Nanobody design against a ParE-like toxin

The target was a ParE-like toxin of a type II ParDE toxin-antitoxin system from the Bacteroidota/Chlorobiota group.

Target sequence: MNFDVLVEPLAKEDIQQAIIFYEERKEGLGKESELELHHYFKILETNPFFQIKYDSVHCLPLKKFPFMIHFTLNEEYRKVIVRAVFHTSRNPQEWGTR

Starting nanobody, numbered sequentially along the chain: QVQLVESGGGLVQAGDSLRLSCAASGRTSGLFAMAWFRQAPGKEREFVAAISLIDGSTYYADSVRGRFTISKDNAKNTVNLRMNSLKSEDTAIYYCAAGIVYSLSALRRPGNYEYWGQGTQVTVSS

Backbone model:
């Protein structure tokens, strides 16, 4: 049984900013980052059991782009809630404060 | 900003077909899905159909399955809704929506879409 992957409003802003950033660097690169993110959302649907890093938040780094998906997991209702998509160089002390 | 403009609405007879189009412009990068919702007078806005802009998967409300087809024009930022075998109960204002919406349950809820068109009227007379 798959998990339902939901994206919070602030995480939607993170995703949009990341895609726009890469598309501005090179035509088509934004689309490539979008496809990569979708690949990891599919992984989260079937296997979201990644290591908790802070405050019950799990992290899943993307391979081709320097981003990390931050999410919380509700196993009872089988939901994955994407809280943020941060650049991997972002200061970890700032993760909990946005 | 993303702007959505619907077109193709009108007055038709029951049993007829009609094709709606929704053109997206502005910063369309990063949209995951586009959808059609409709609202009849005195009723709440209801889900009609959605398409993933990432993998092309399509989703339909039970009331339109087999009669309506949602599709994306590969050369344009345009999503179409072909409506066959129209019935009087299909009479409504049809709204195009777009956003960063991934899961099946979220695709059906209007509150999960960031961008909306102004709507196009479809009226089906018997």
């Amino acid at each position: 049984m798959n998990f339902d992957v939901l994206v919070e409003p602030l995480a939607k802003e993170d995703i949009q900013q990341a895609i726009i950033f890469y598309e501005e660097r090179k035509e088509g690169l934004g689309k490539e980052s979008e496809l990569e993110l979708h690949h990891y959302f599919k992984i989260l649907e079937t296997n979201p059991f990644f290591q908790i890093k802070y405050d019950s938040v799990h992290c899943l780094p993307l391979k081709k782009f320097p981003f990390m998906i931050h999410f919380t997991l509700n196993e009872e209702y089988r939901k994955v809630i994407v809280r943020a998509v941060f650049h991997t160089s972002r200061n970890p002390q700032e993760w909990g404060t946005r | 900003q993303v702007q959505l403009v619907e077109s193709g609405g009108g007055l038709v007879q029951a049993g007829d077909s009609l094709r709606l189009s929704c053109a997206a412009s502005g910063r369309t990068s990063g949209l995951f899905a586009m959808a059609w919702f409709r609202q009849a007078p005195g009723k709440e806005r209801e889900f009609v159909a959605a398409i993933s802009l990432i993998d092309g998967s399509t989703y339909y409300a039970d009331s339109v399955r087999g009669r309506f087809t949602i599709s994306k024009d590969n050369a344009k930022n345009t999503v179409n809704l072909r409506m066959n075998s129209l019935k009087s109960e299909d009479t409504a204002i049809y709204y195009c929506a777009a956003g960063i919406v991934y899961s099946l349950s979220a695709l059906r809820r209007p509150g999960n879409y960031e961008y909306w068109g102004q709507g196009t009227q479809v009226t089906v007379s018997s």

All structures and binding changes described here were computed predictions, not measurements.

The first mutant combined Y102K and S103I in the binder's CDR3. Compared with the starting design, which served as the reference, it ranked far lower for predicted binding. Binder Y102 had rested against target V5, H38 and F41 and hydrogen-bonded to E45, while binder S103 had hydrogen-bonded to target D4. The mutant had no reliable pose. Placing a charge on a largely nonpolar patch and removing the serine hydroxyl could each have contributed.

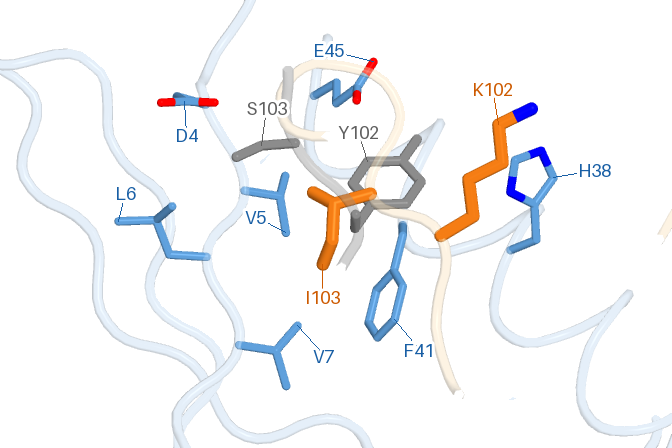
Y102K and S103I near target D4, V5, H38, F41 and E45, with old side chains in gray, new ones in orange and target residues in blue. These views use one predicted model apiece and draw its polar contacts as dashes; some don't hold up in repeat predictions, and the text doesn't count them.

Swapping in I100S, S105R and N112D, all in CDR3, gave a much weaker predicted binder. Binder I100 had lain against target K12 and I15, binder S105 had hydrogen-bonded to target D4, and binder I100 and N112 both had backbone hydrogen bonds to K12. The new charges might have looked complementary to D4 and K12, but no dependable complex emerged, and no single swap could be blamed.

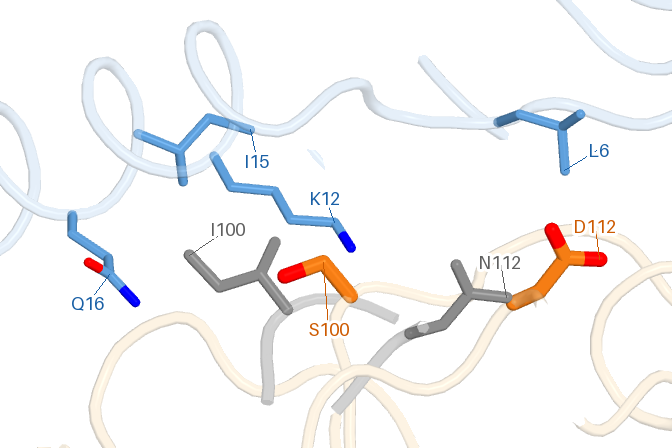
I100S and N112D near target L6, K12, I15 and Q16.

A106L, also in CDR3, seemed to help predicted binding. The alanine had only grazed target L6, whereas leucine packed against it, plausibly burying more hydrophobic surface. Binder S103 traded its hydrogen bond to target D4 for one to E45, and binder R27 and Y102 gained hydrogen bonds to target Q16 and the K42 backbone, respectively. This mutant became the reference.

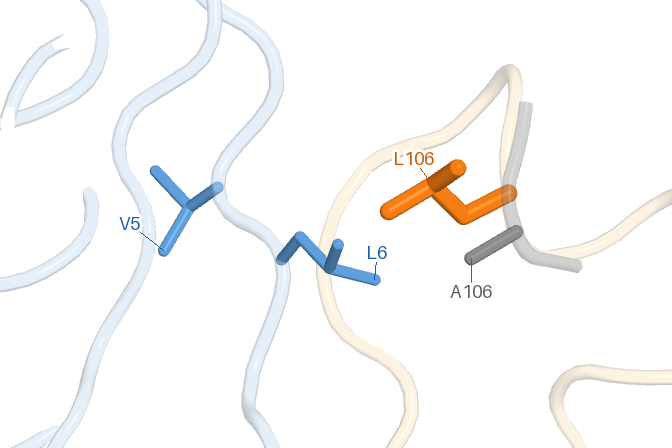
A106L beside target V5 and L6.

Once Y102W was made, the binder was expected to grip the target far more loosely than the reference did. Tyrosine had fitted among target V5, H38, F41 and E45, reaching the K42 backbone with a hydrogen bond. Tryptophan left no credible pose, suggesting that its larger ring system did not fit there.

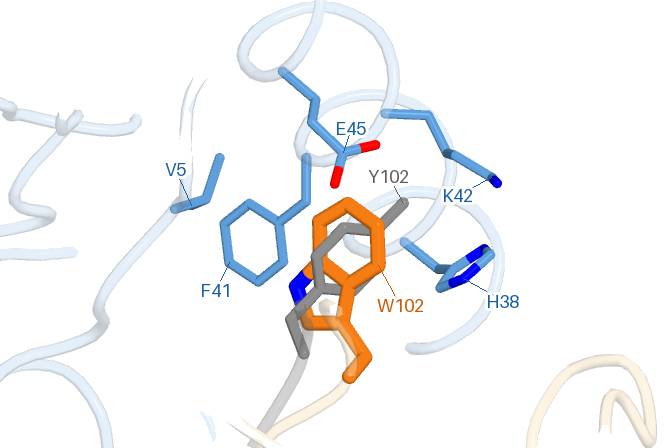
Y102W among target V5, H38, F41, K42 and E45.

Introducing R27L in CDR1 and S103D in CDR3 sharply decreased predicted affinity. Binder R27 had touched target I20 and formed a salt bridge with E24. Binder S103 had sat against target D4, hydrogen-bonding to E45 and the V5 backbone. The mutant could not be placed reliably. An aspartate between acidic residues would probably be repelled, though the lost salt bridge could also have mattered.

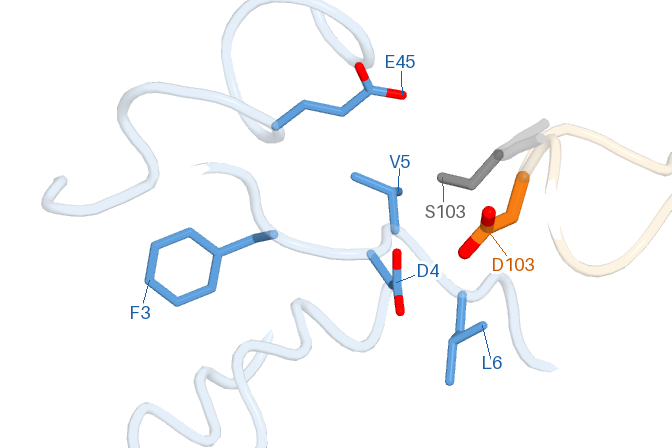
S103D near target D4, V5 and E45.

The mutant with G30S in CDR1 and I100G and E114G in CDR3 was predicted to engage the target far less strongly than the reference. Binder G30 had only brushed target I19 and E34, but binder I100 had covered target K12 and I15, and binder E114 had formed a salt bridge with K12. No pose was trustworthy, perhaps because the glycines removed side chains that held K12.

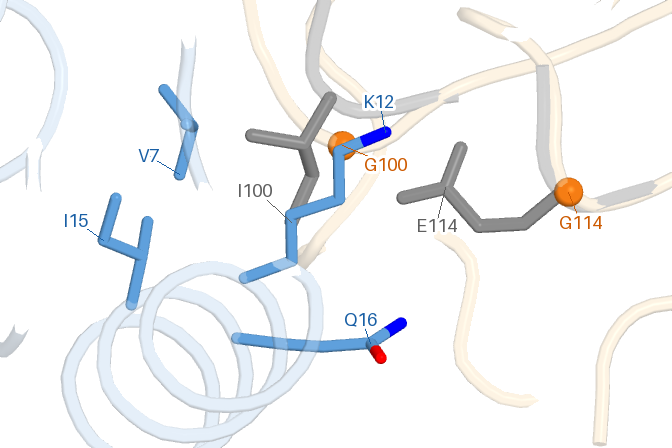
I100G and E114G, laid onto the reference pose, near target V7, K12, I15 and Q16.

Set against the reference, the mutant with I54V in CDR2 and S105Y and L106P in CDR3 ranked far lower for predicted binding. The pose shifted. Binder I54 had packed against target E34 and H38, whereas valine only skimmed that helix. Tyrosine lost the serine's hydrogen bond to target D4, and proline gave up the leucine's contact with target L6. Disruption along this target strand was a plausible cause, although the swaps were not separated.

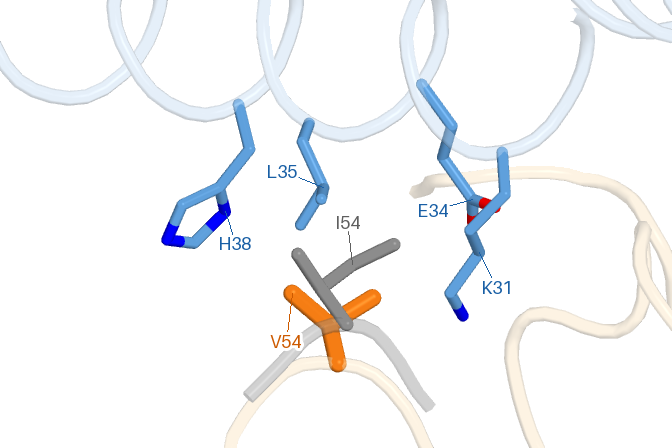
I54V near target K31, E34, L35 and H38.

With G30S and E114G swapped in, the binder ended up much weaker in the prediction. Its pose was uncertain even though binder I100 was intact. Since binder G30 had made little contact, the missing salt bridge from binder E114 to target K12 was the likelier explanation.

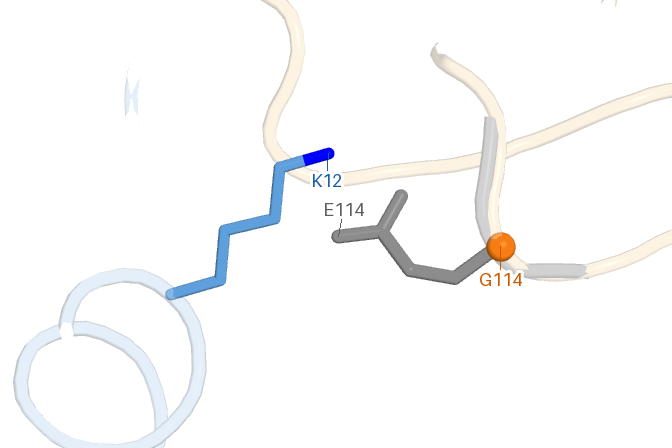
E114G, laid onto the reference pose, beside target K12.

L31R in CDR1 seemed to hurt predicted binding badly. Both leucine and arginine made only glancing contact with target E34, so local contacts did not explain the result. Elsewhere, binder R27 and L53 lost backbone hydrogen bonds to target Q16 and K31, respectively, and binder I54 lost contact with target E34, hinting at an indirect effect on the loops.

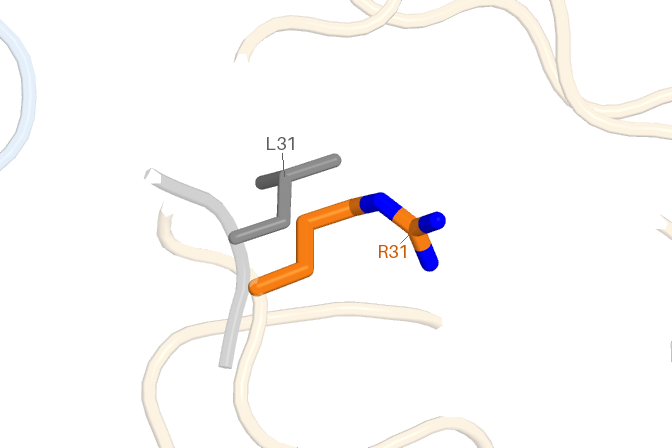
L31R, with no target residue close enough to be drawn.

With I100T in place, the modelled grip was far looser than that of the reference. Isoleucine had packed against target K12 and I15, and threonine yielded no reliable pose. Threonine is also branched but is smaller and polar, so this site appeared to need nonpolar bulk, consistent with the earlier mutants containing serine or glycine here.

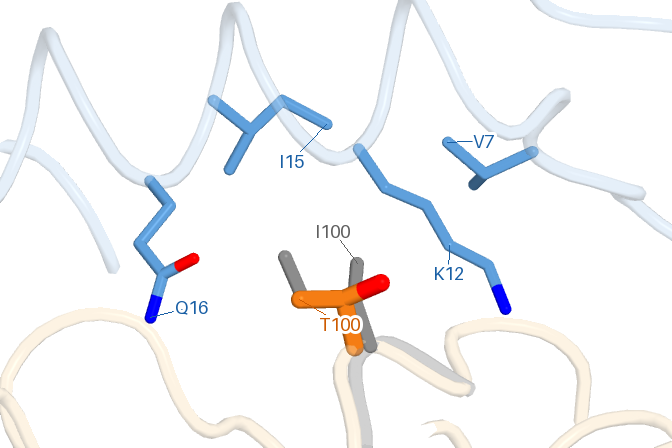
I100T, laid onto the reference pose, near target V7, K12, I15 and Q16.

Introducing S29L in CDR1 and Y102L in CDR3 increased predicted affinity. Serine had hardly touched the target, whereas binder L29 nestled against target I19, E23, G30 and K31. Binder L102 lost the tyrosine's hydrogen bond but packed against target V5, H38, F41 and K42, so an aromatic ring was apparently dispensable. Binder G30 also gained a backbone hydrogen bond to target E34, while binder R27 lost its bond to target Q16. Either leucine could have supplied the gain, and both passed into the new reference.

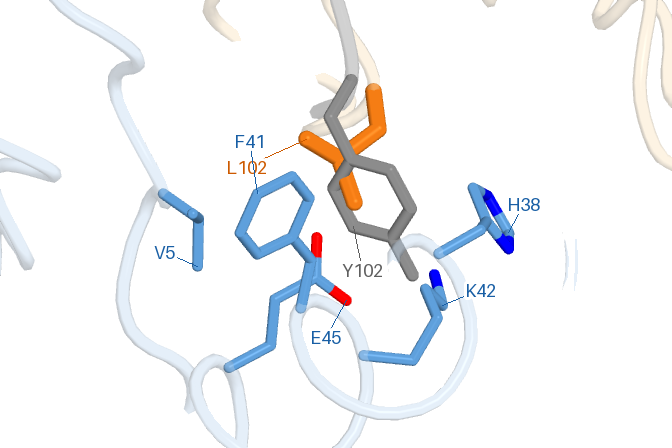
Y102L among target V5, H38, F41, K42 and E45.

The CDR1 mutant F32N was predicted to engage the target much less strongly than the reference. Phenylalanine had packed against the rings of target H38 and F41, while asparagine merely grazed target E34. Binder L29 also moved from target G30 and K31 toward I20. The small polar amide probably could not replace the ring's broad nonpolar contact.

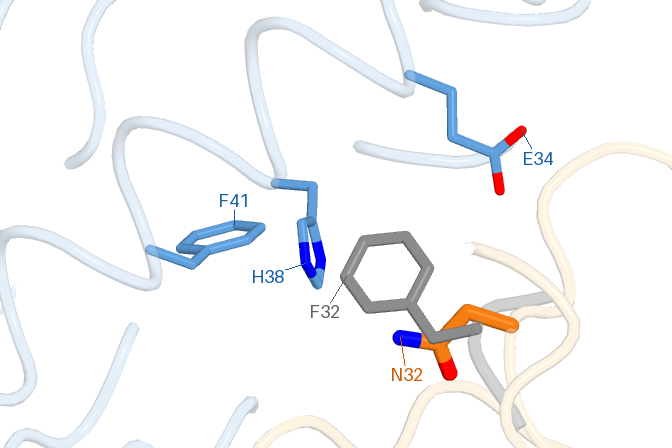
F32N near target E34, H38 and F41.

Next to the reference, the mutant with R27Y and L106K ranked far lower for predicted binding. Binder R27 had rested on target I20, and binder L106 on target D4 and L6. No convincing pose remained. Lysine might have paired with D4 but was probably a poor partner for L6, although the tyrosine could not be ruled out as the cause.

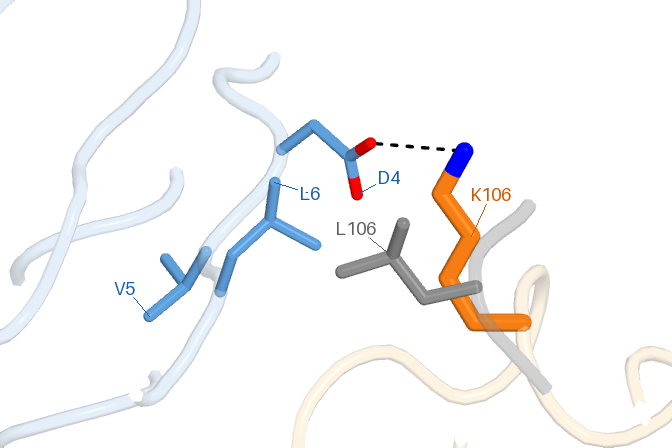
L106K near target D4, V5 and L6.

Swapping in Y115F in CDR3 left predicted binding about level with the reference. Removing the hydroxyl ended the hydrogen bond to target Q16, and phenylalanine made no lasting contact. That bond apparently contributed little, and the swap was not kept.

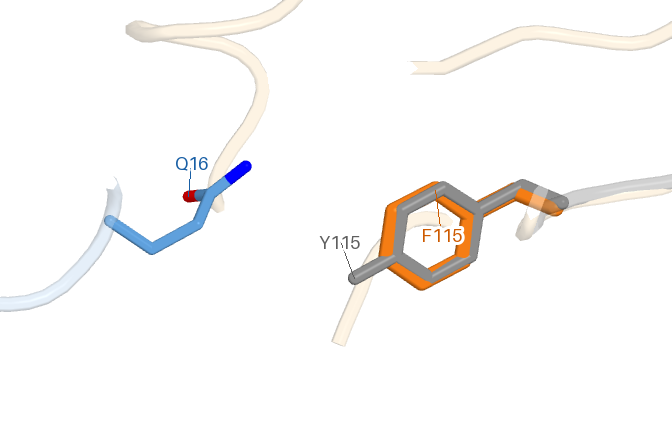
Y115F beside target Q16.

Together, L29F, D55L in CDR2 and E114G seemed to hurt predicted binding severely. Binder L29 had fitted against target I19, E23, G30 and K31, while binder D55 had no stable contact. The pose became unreliable, as in every earlier mutant that removed the salt bridge from binder E114 to target K12, though crowding by phenylalanine was also possible.

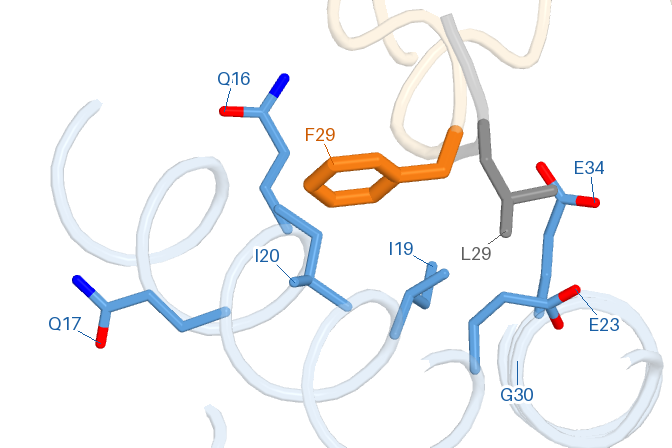
L29F, laid onto the reference pose, near target I19, I20, E23 and G30.

Once R27S, L31M and I54V were made, the binder was expected to hold on about as tightly as the reference. Serine lost the arginine's contact with target I20, methionine reached target Q16, and valine kept target H38 but not E34. Binder Y115 also lost its bond to Q16. Small gains and losses may have cancelled, and valine's tolerance here pointed toward S105Y or L106P in the earlier I54V mutant. The reference stayed.

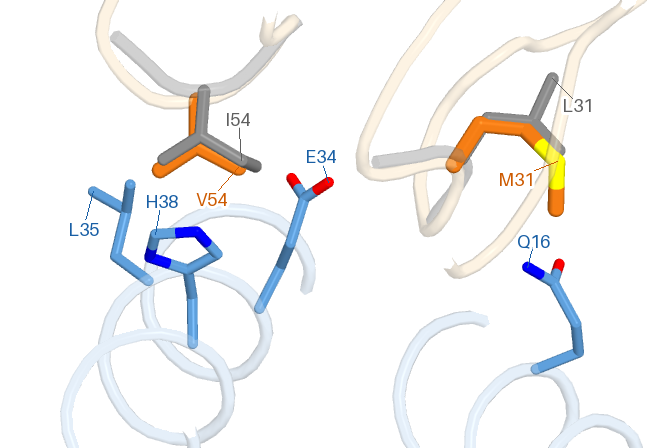
I54V and L31M near target Q16, E34, L35 and H38.

Introducing G30S, D55N and L102V raised predicted affinity. Binder S30 packed against target Q16 in place of the glycine's backbone hydrogen bond to target E34. Binder N55, like the aspartate, made no lasting contact, and binder V102 kept target V5 and F41 while releasing H38 and K42. These contacts did not clearly explain the gain, but all three swaps entered the new reference. Serine's presence here strengthened the suspicion that E114G had caused the earlier losses.

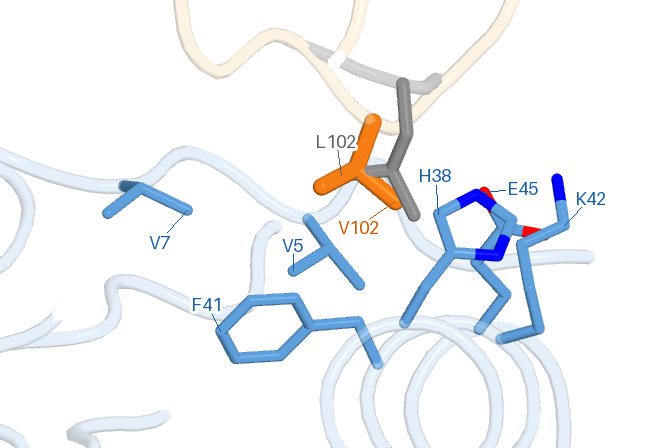
L102V near target V5, H38, F41 and K42.

The R27L mutant was predicted to engage the target about as strongly as the reference and was not kept. Leucine lay against target I20 just as arginine had, so the charge seemed unnecessary. This pointed toward S103D in the earlier pairing, with the caveat that binder R27 had then still formed a salt bridge.

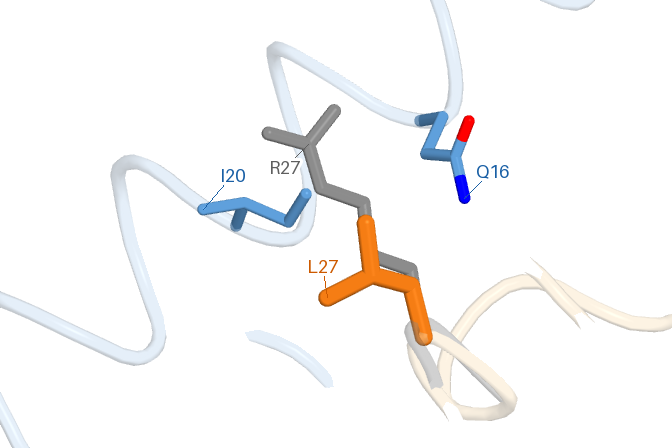
R27L near target Q16 and I20.

The best design overall carried S29L, G30S, D55N, Y102V and A106L. It ranked far above the start for predicted binding, with a confidently modelled interface.

Final sequence: QVQLVESGGGLVQAGDSLRLSCAASGRTLSLFAMAWFRQAPGKEREFVAAISLINGSTYYADSVRGRFTISKDNAKNTVNLRMNSLKSEDTAIYYCAAGIVVSLSLLRRPGNYEYWGQGTQVTVSS

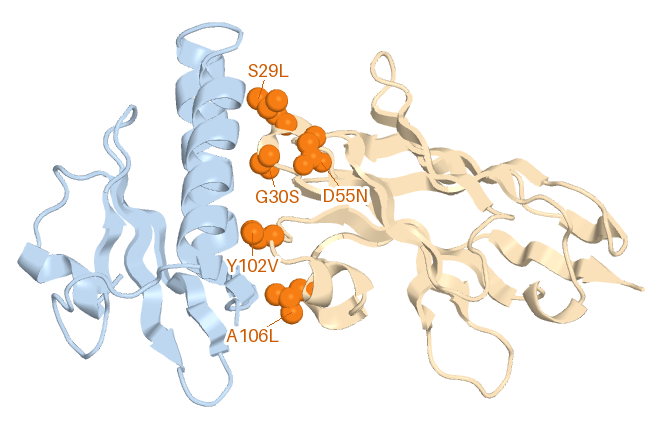
The final complex, with the target in pale blue, the binder in pale orange and side chains that differ from the start as orange spheres.

The predictions favored a binder that covered this target's nonpolar patches with well-sized side chains. The clearest cases were binder F32 against target H38 and F41, binder I100 against target K12 and I15, and binder L106 against target L6. Evidence from combined swaps also favored leucine at binder position 29 against target I19, and leucine or valine at binder position 102 against target V5 and F41.

Among polar contacts, the predictions favored keeping binder E114 paired with target K12, and the small hydroxyl side chains of binder S103 and S105 near target E45 and D4, although none was changed alone. Binder R27 and Y115 tolerated some change. The swaps to avoid were small polar residues at binder positions 32 and 100, tryptophan at 102 and arginine at 31. With less certainty, the predictions also disfavored lysine at 102 or 106, proline at 106, aspartate at 103 and bulky residues at 105.